The target is an RNA-binding S4 domain-containing protein from Spirochaetota.

Target sequence, its residues written without a prefix: MRIDKFLKISLIFKTRSSGDKLIDDNRVFINNKPTKSSSTVKIGDTILIITTDKKTTYQVKQILEKNVSKELAKTMYEIINEESNEF

Starting antibody Fv, its heavy (H:) and light (L:) chains each numbered sequentially: VH: EVQLVESGGALVQPGRSLRLSCAASGFTFRIYGFHWVRQAPGKGLEWVSGIKWGSGKTGYADSVKGRFTISRDNAKNSLYLQVNSLRAEDTALYYCVKEMLFSPTVKPSEENQLYWGQGTLVTVSS VL: DIVMTQFPLSLPVTPGEPASISCRSSQSLLHSNGKNYLDWYLQKPGQSPQLLIYLASNRASGVPDRFSGSGSGTDFTLKISRVEAEDVGVYYCMQTLKSYTFGQGTRLEIK

Structure prediction before any mutation:
């Protein structure tokens, strides 16, 4: 699945364009590598997302494609690390 | 290639001020945190200050609070340390340090490692 | 600030022998995420410090497997299984849980 679609379906981002902006700003990494919107993700991949407030590392647990409920969306990933920008 | 180059160290009298700079290249500056670490001659390492990514929240060692100010300019890929009211005990080699992005469960890469500059020397002497 | 205490402060070693350096923190470095926020550095003579171990037990890129880190909470150990001549320098532990704090350093020397 494309990374931009994954981020939207999993509800990590509300829209694809929100994810695409961060990808274009080098704020999204797949398996420690900078990514582009067309990059694909698979089960077991790690996704690092850097916002203004936090760095969150997700592990892809499953890939769901259509009409994903809020409850099902959170099953697509596990948060394996999170760091706030506080000292 | 990741590079950090410090500058602005000098010999100054107590009570004076300096501005230390760290020029960074070879990576996406704005997404990393940075630190200043100092080492007095013949002594150990001392963390001085840090600045986070994004909004750039800052932290200071108790020994420098109120006297030192860390800042960053993401457009210039530069980190700064304003050092005011200098004392003899502030005499040290000042290192710029780039943070890692990732947790230890994710392998380091060439860009995603800790890097230290070569340091800039501040000497505070009467 | 969290105080970091290293021992020994001086460590003379014969080449080929093991070495062990201890680090104790004034507060637990174990975060609720299950990780210990403790790094080990080596400063070789005339050089900037270089990372050896991060988050208590992970070797940094290019670090030989004779280096290992262990410990949790307040007590941590760096071990060198067989010391080589290039291992001389000052070893520092550093906590990264709240701000940063270094230990005093351990000077490793060849006898």
């Amino acid at each position: 699945m494309r990374i931009d679609k994954f981020l939207k379906i999993s509800l990590i981002f509300k829209t694809r364009s929100s994810g695409d902006k961060l990808i274009d700003d080098n704020r999204v990494f797949i398996n420690n590598k900078p990514t582009k919107s067309s990059s694909t993700v698979k089960i077991g991949d790690t996704i690092l997302i850097i916002t203004t407030d936090k760095k969150t590392t997700y592990q892809v647990k499953q890939i769901l494609e259509k009409n994903v409920s809020k409850e099902l969306a959170k099953t697509m990933y596990e948060i394996i690390n999170e760091e706030s920008n506080e000292f | 290639e990741v590079q950090l180059v410090e500058s602005g160290g000098a010999l100054v009298q107590p009570g004076r001020s300096l501005r230390l700079s760290c020029a960074a290249s070879g990576f996406t500056f704005r997404i990393y945190g940075f630190h200043w670490v100092r080492q007095a001659p013949g002594k150990g390492l001392e963390w001085v200050s840090g600045i986070k990514w994004g909004s750039g929240k800052t932290g200071y060692a108790d020994s420098v609070k109120g006297r030192f100010t860390i800042s960053r300019d993401n457009a210039k890929n530069s980190l700064y340390l304003q050092v005011n009211s200098l004392r003899a005990e502030d005499t040290a080699l000042y290192y710029c340090v780039k943070e890692m992005l990732f947790s230890p469960t994710v392998k380091p890469s060439e860009e995603n490692q800790l890097y230290w500059g070569q340091g800039t020397l501040v000497t505070v002497s009467s | 600030d969290i105080v970091m205490t290293q021992f020994p402060l001086s460590l003379p070693v014969t080449p080929g022998e093991p070495a062990s350096i201890s680090c104790r923190s004034s507060q637990s470095l174990l975060h609720s995420n299950g990780k210990n926020y403790l790094d080990w550095y080596l400063q070789k003579p005339g050089q900037s410090p270089q990372l050896l171990i991060y988050l208590a037990s992970n070797r940094a890129s290019g670090v030989p497997d004779r280096f290992s880190g262990s410990g949790s909470g307040t007590d941590f150990t760096l071990k060198i299984s067989r010391v080589e001549a290039e291992d001389v320098g000052v070893y520092y532990c550093m906590q990264t849980l709240k701000s940063y704090t270094f230990g005093q350093g351990t000077r490793l020397e060849i006898k």

All structures and binding effects here are computed estimates, and none has been tested at the bench.

## Variant 1: H:W53L

What is the expected effect of H:W53L on binding?

Prediction: It is expected to diminish binding. In CDR-H2, H:W53 lies against the target's I50, K54, K55, S84 and N85 and hydrogen-bonds to the T51 backbone. Leucine keeps only the I50 packing and adds a backbone hydrogen bond to N85. The pose shifts, and the salt bridge from H:R30 to D25 breaks. The smaller side chain probably cannot cover this broad patch.

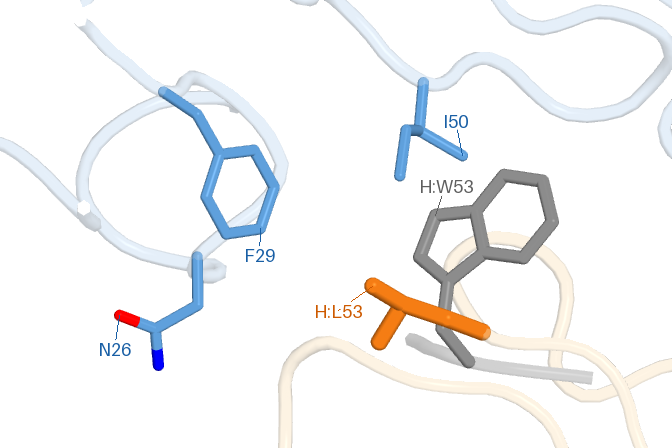
H:W53L near N26, F29 and I50, with the old binder overlaid on the new pose, the old side chain gray, the new one orange and target residues blue. Each close-up shows one of several predicted models, with close polar atoms joined by dashes; some don't hold up in repeat predictions, and the text doesn't count them.

## Variant 2: H:K52Y + H:V106S

Can I order H:K52Y + H:V106S without worrying about losing binding?

Prediction: No, binding likely drops sharply. H:K52 in CDR-H2 rests on N85 and F87 at the target's C-terminal end, while H:V106 in CDR-H3 touches N32. The swaps replace a flexible, charged side chain with a ring and a hydrophobic one with a small hydroxyl. The model finds no reliable pose, and either swap could be responsible.

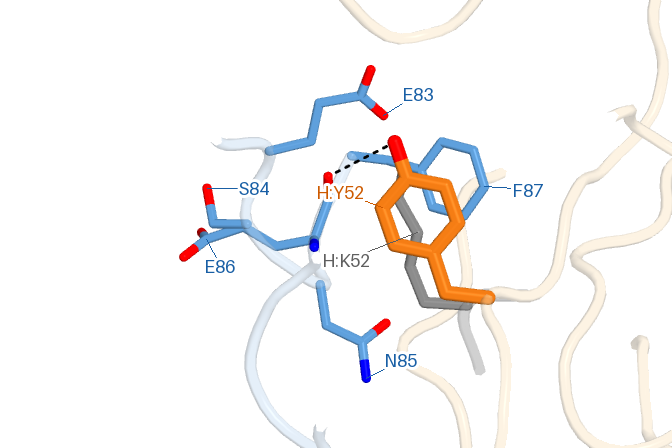
H:K52Y beside target residues E83 through F87.

## Variant 3: H:I31V + H:W53R

How would binding shift if the binder took on H:I31V + H:W53R?

Prediction: It would likely weaken a great deal. H:I31 in CDR-H1 sits on the hydrophobic strand residues F29 and I50. Valine shortens that side chain, while arginine brings positive charge to where H:W53 meets K54 and K55. Both could plausibly hurt, but the pose is too uncertain to show new contacts.

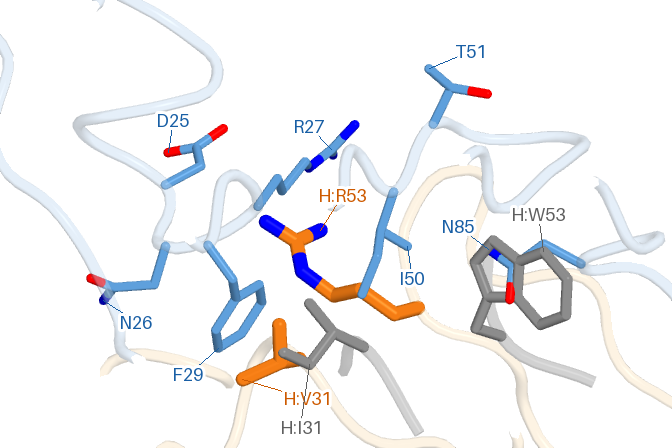
H:I31V + H:W53R with target residues including R27, F29, I50 and N85.

## Variant 4: H:W53Y

Does the H:W53Y variant hold on to the target more tightly?

Prediction: Seemingly not; its grip loosens. Tyrosine is aromatic too, but its ring is smaller and its polar group sits elsewhere, so it may not reproduce tryptophan's packing and hydrogen bond to T51. With no dependable pose, that remains a guess.

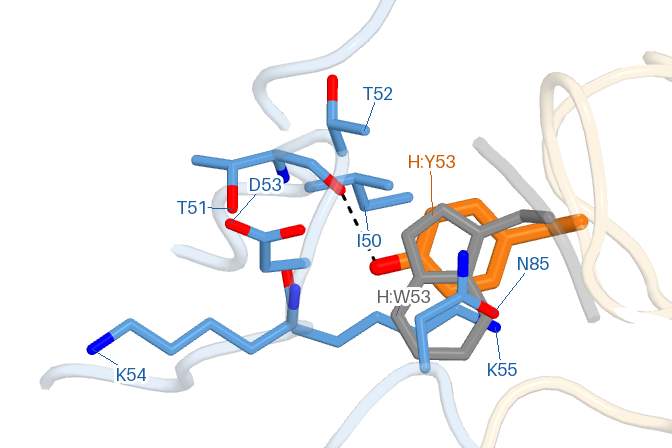
H:W53Y beside target residues I50 through K55 and N85.

## Variant 5: H:K52R + H:W53D

Is binding diminished in the H:K52R + H:W53D variant?

Prediction: No, it is about the same. Aspartate gives up tryptophan's packing but forms a salt bridge with K55. Arginine stays against N85 and F87 and adds hydrogen bonds to the backbone of N85 and E86. Together these polar contacts may make up for the lost ring, so tryptophan is not the only option. With no gain, the starting design remains the running best.

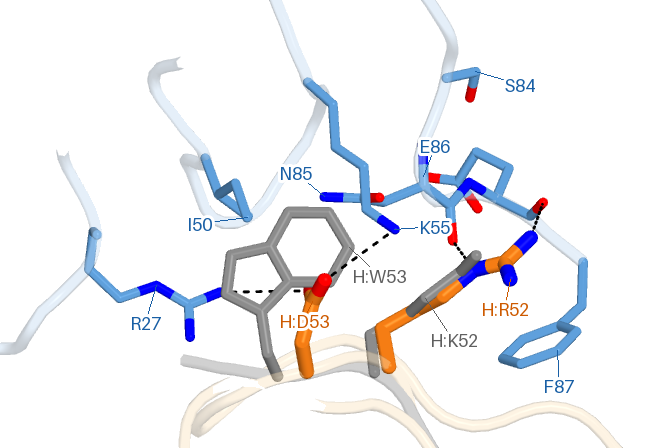
H:K52R + H:W53D near K55, N85, E86 and F87, with the old binder overlaid.

## Variant 6: H:S103N + H:L114P

Does H:S103N + H:L114P bind more tightly or more loosely than the running best?

Prediction: More tightly. Both swaps are in CDR-H3, where H:103 only grazes N81 and H:114 makes no lasting target contact, before or after. Elsewhere, H:R30 stops packing against D25. The contacts do not explain the gain. Proline might stiffen the loop, but neither swap is tested alone. The pair joins the running best.

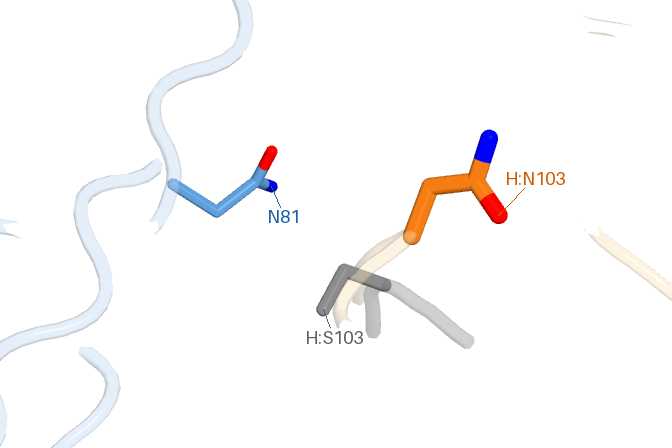
H:S103N beside target N81.

## Variant 7: H:R30M

What should H:R30M do to binding?

Prediction: It is expected to enhance it. H:R30 in CDR-H1 forms a salt bridge and a hydrogen bond with D25, but also sits near the positively charged R27. Neutral methionine lies against N26 instead, and nearby H:T28 settles onto F29 and P34 and hydrogen-bonds to the N32 backbone. Relief from repulsion and the reseated loop may outweigh the lost salt bridge. This swap is carried forward.

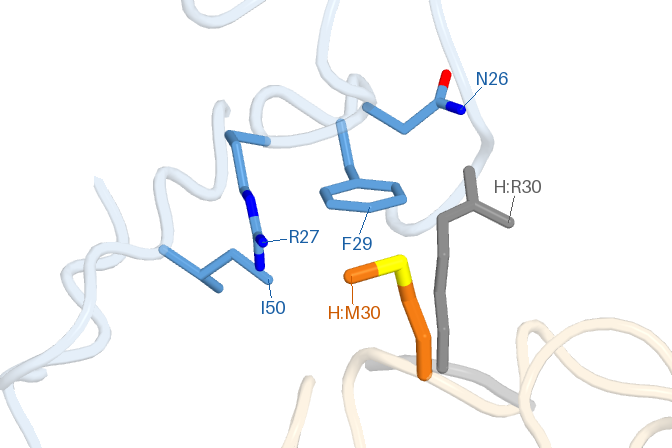
H:R30M near N26, R27, F29 and I50, with the old binder overlaid.

## Variant 8: H:G54Q

Can I make H:G54Q without losing binding?

Prediction: Yes, binding should hold steady. H:G54 in CDR-H2 has no persistent target contact. Glutamine reaches R27 and I50, hydrogen-bonding to R27 and the N26 backbone. The cost of ordering a flexible, polar side chain may cancel those gains. The running best keeps glycine.

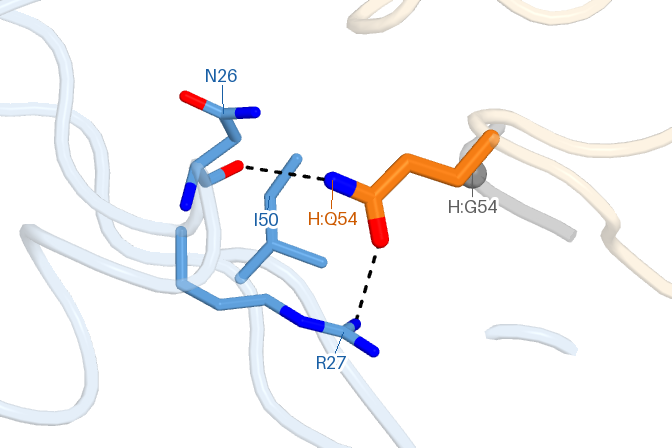
H:G54Q with target N26, R27 and I50.

## Variant 9: H:M30Y + H:K52I

How would binding change with H:M30Y + H:K52I?

Prediction: It would likely weaken greatly. Tyrosine trades methionine's packing on N26 for a hydrogen bond to R27. Isoleucine still touches N85 and F87, but H:K57 leaves N85 and H:F102 loses its backbone hydrogen bond to N81. Removing a positive charge near the acidic E83 and E86 may be costly, though the tyrosine could also be responsible.

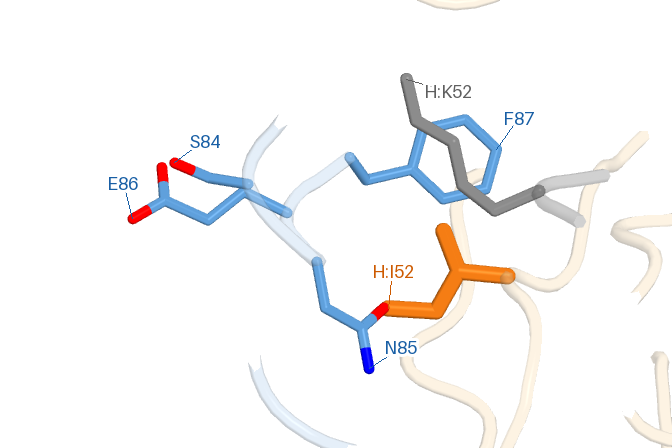
H:K52I beside target residues S84 through F87.

## Variant 10: H:T28F + H:P104L

Does H:T28F + H:P104L give a tighter hold on the target?

Prediction: Seemingly not; the hold slackens. Phenylalanine cannot make threonine's hydrogen bond to the N32 backbone, and it leaves F29 and P34 for N26. H:I31 also loses N32 and L48. In CDR-H3, leucine meets N81, where proline only brushed I80. A displaced CDR-H1 or a less rigid CDR-H3 could account for the drop.

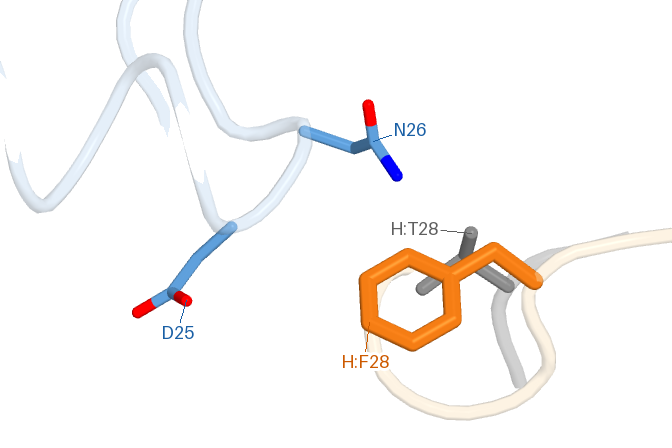
H:T28F near D25 and N26, with the old binder overlaid.

## Variant 11: H:N112S

Does H:N112S diminish binding?

Prediction: Yes, it is diminished. H:N112 in CDR-H3 hydrogen-bonds to N32 in a target loop. Serine is also polar but seems too short to reach, and it makes no stable contact. New packing by H:K57 on E86 and H:L101 on K55 apparently does not compensate.

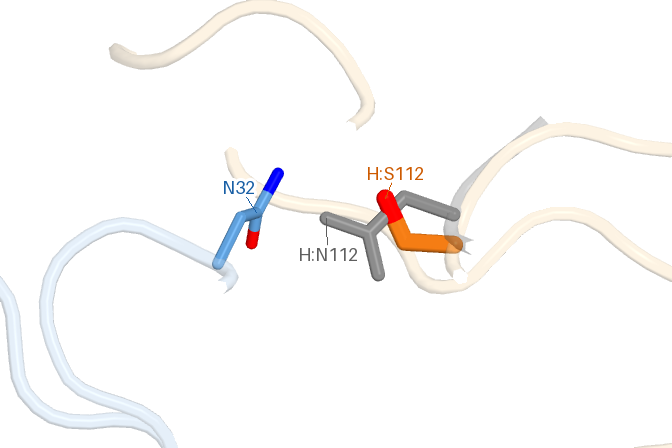
H:N112S near N32, with the old binder overlaid.

## Variant 12: H:I51R

Is H:I51R a tighter or a looser binder than the running best?

Prediction: Looser. Isoleucine and arginine alike only skim F87 from this CDR-H2 position, so the direct contacts explain little. Farther away, H:T28 leaves P34, H:K57 moves from N85 to E86, and H:F102 loses its hydrogen bond to N81. A long, charged side chain may disturb the support beneath the loop.

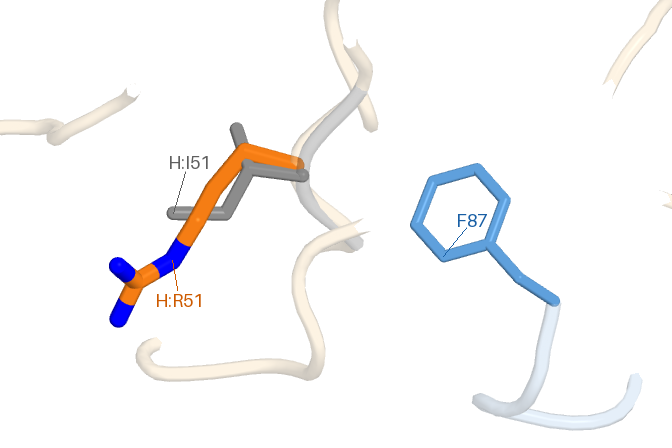
H:I51R beside target F87.

## Variant 13: H:I31L

What effect is H:I31L expected to have?

Prediction: It should reduce binding. In the running best, H:I31 nestles against F29, N32 and L48. Leucine keeps the backbone hydrogen bond to K55 but packs against N26, R27 and I50 instead. The pose moves, and H:T28 loses F29, N32 and P34. The two side chains are the same size, so where they branch probably matters.

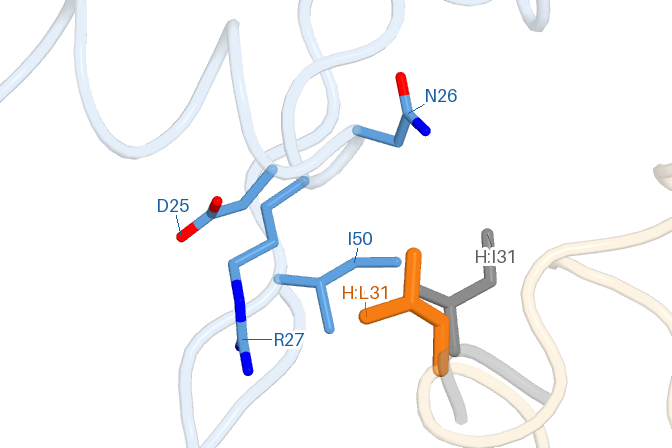
H:I31L near D25, N26, R27 and I50, with the old binder overlaid.

## Variant 14: H:F102Y + H:N112V

Is H:F102Y + H:N112V safe to order without losing binding?

Prediction: No, binding likely falls steeply. In CDR-H3, tyrosine preserves the backbone hydrogen bond from H:102 to N81. Valine has no polar group to bond with N32 and hardly touches it. This echoes H:N112S, though the larger drop could also involve tyrosine's added hydroxyl.

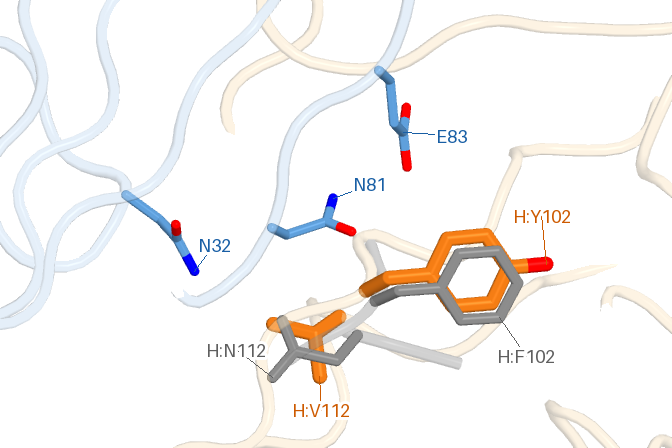
H:F102Y + H:N112V with target N32, N81 and E83.

## Variant 15: H:G54F

How would binding respond to H:G54F?

Prediction: It would likely weaken. Phenylalanine reaches R27, T51 and T52, where glycine made no regular contact. The binder shifts, gaining a salt bridge from H:K52 to E83 but pulling H:T28 away from F29, N32 and P34. Since glutamine is tolerated here, the rigid bulk of the ring is the likely problem.

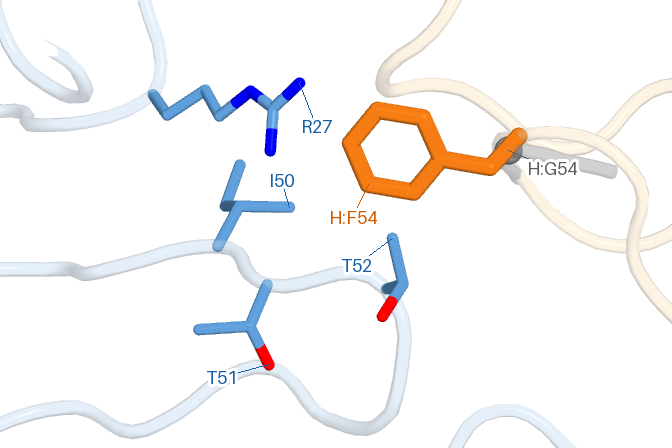
H:G54F near R27, I50, T51 and T52, with the old binder overlaid.

## Variant 16: H:M100L

Does the H:M100L variant grip the target more tightly?

Prediction: Seemingly yes. Neither side chain at this CDR-H3 position stays in contact with the target. However, H:T105 now rests on the strand residues Q59 and I80, and H:K57 on E86, while H:T28 loses P34 and H:F102 its hydrogen bond to N81. Leucine may help indirectly by shaping the loop. The swap is kept.

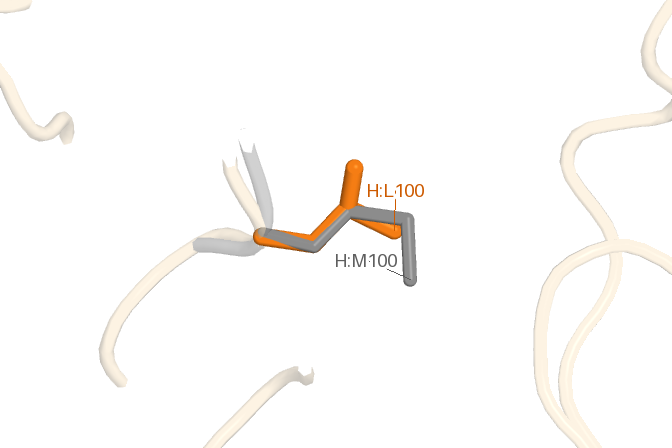
H:M100L, with no target residue close enough to be drawn.

## What this target wants

The best design carries H:R30M + H:M100L + H:S103N + H:L114P. It is predicted to bind far better than the start, with a confidently modeled interface.

Final sequence: VH: EVQLVESGGALVQPGRSLRLSCAASGFTFMIYGFHWVRQAPGKGLEWVSGIKWGSGKTGYADSVKGRFTISRDNAKNSLYLQVNSLRAEDTALYYCVKELLFNPTVKPSEENQPYWGQGTLVTVSS VL: DIVMTQFPLSLPVTPGEPASISCRSSQSLLHSNGKNYLDWYLQKPGQSPQLLIYLASNRASGVPDRFSGSGSGTDFTLKISRVEAEDVGVYYCMQTLKSYTFGQGTRLEIK

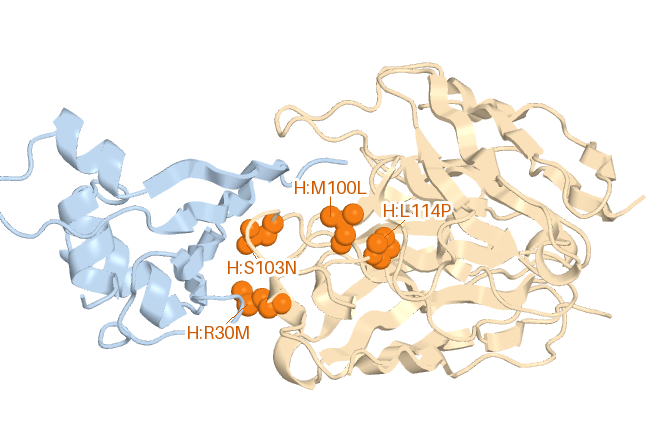
The final complex, with the target pale blue, the binder pale orange and the changed side chains as orange spheres.

The heavy chain carries most of the modeled interface, with L:N33 adding a hydrogen bond to N81. In CDR-H1, the predictions favor a small hydrogen-bonding threonine at H:28, neutral methionine at H:30 beside N26 and R27, and isoleucine at H:31 against F29, L48 and I50.

In CDR-H2, they favor tryptophan at H:53, spanning I50 to N85, although aspartate there breaks even when paired with H:R52. A long, positive side chain appears to suit H:52, but every swap there comes with a second one. H:K57 pairs with E86, while H:H35 and H:W47 pack against F87.

In CDR-H3, H:F102, H:P104 and H:T105 cover N81, I80 and Q59. The predictions favor keeping asparagine at H:112, even though its bond to N32 is not a steady feature of the final model. They also favor H:L100 and the H:N103 and H:P114 pair, which have little direct contact with the target.

The swaps to avoid, on these predictions, are leucine or tyrosine at H:53, leucine at H:31, arginine at H:51, a bulky ring at H:54 and serine at H:112. Added contacts are no guarantee of better predicted binding, especially when they come with CDR-H1 moving away from F29 and N32.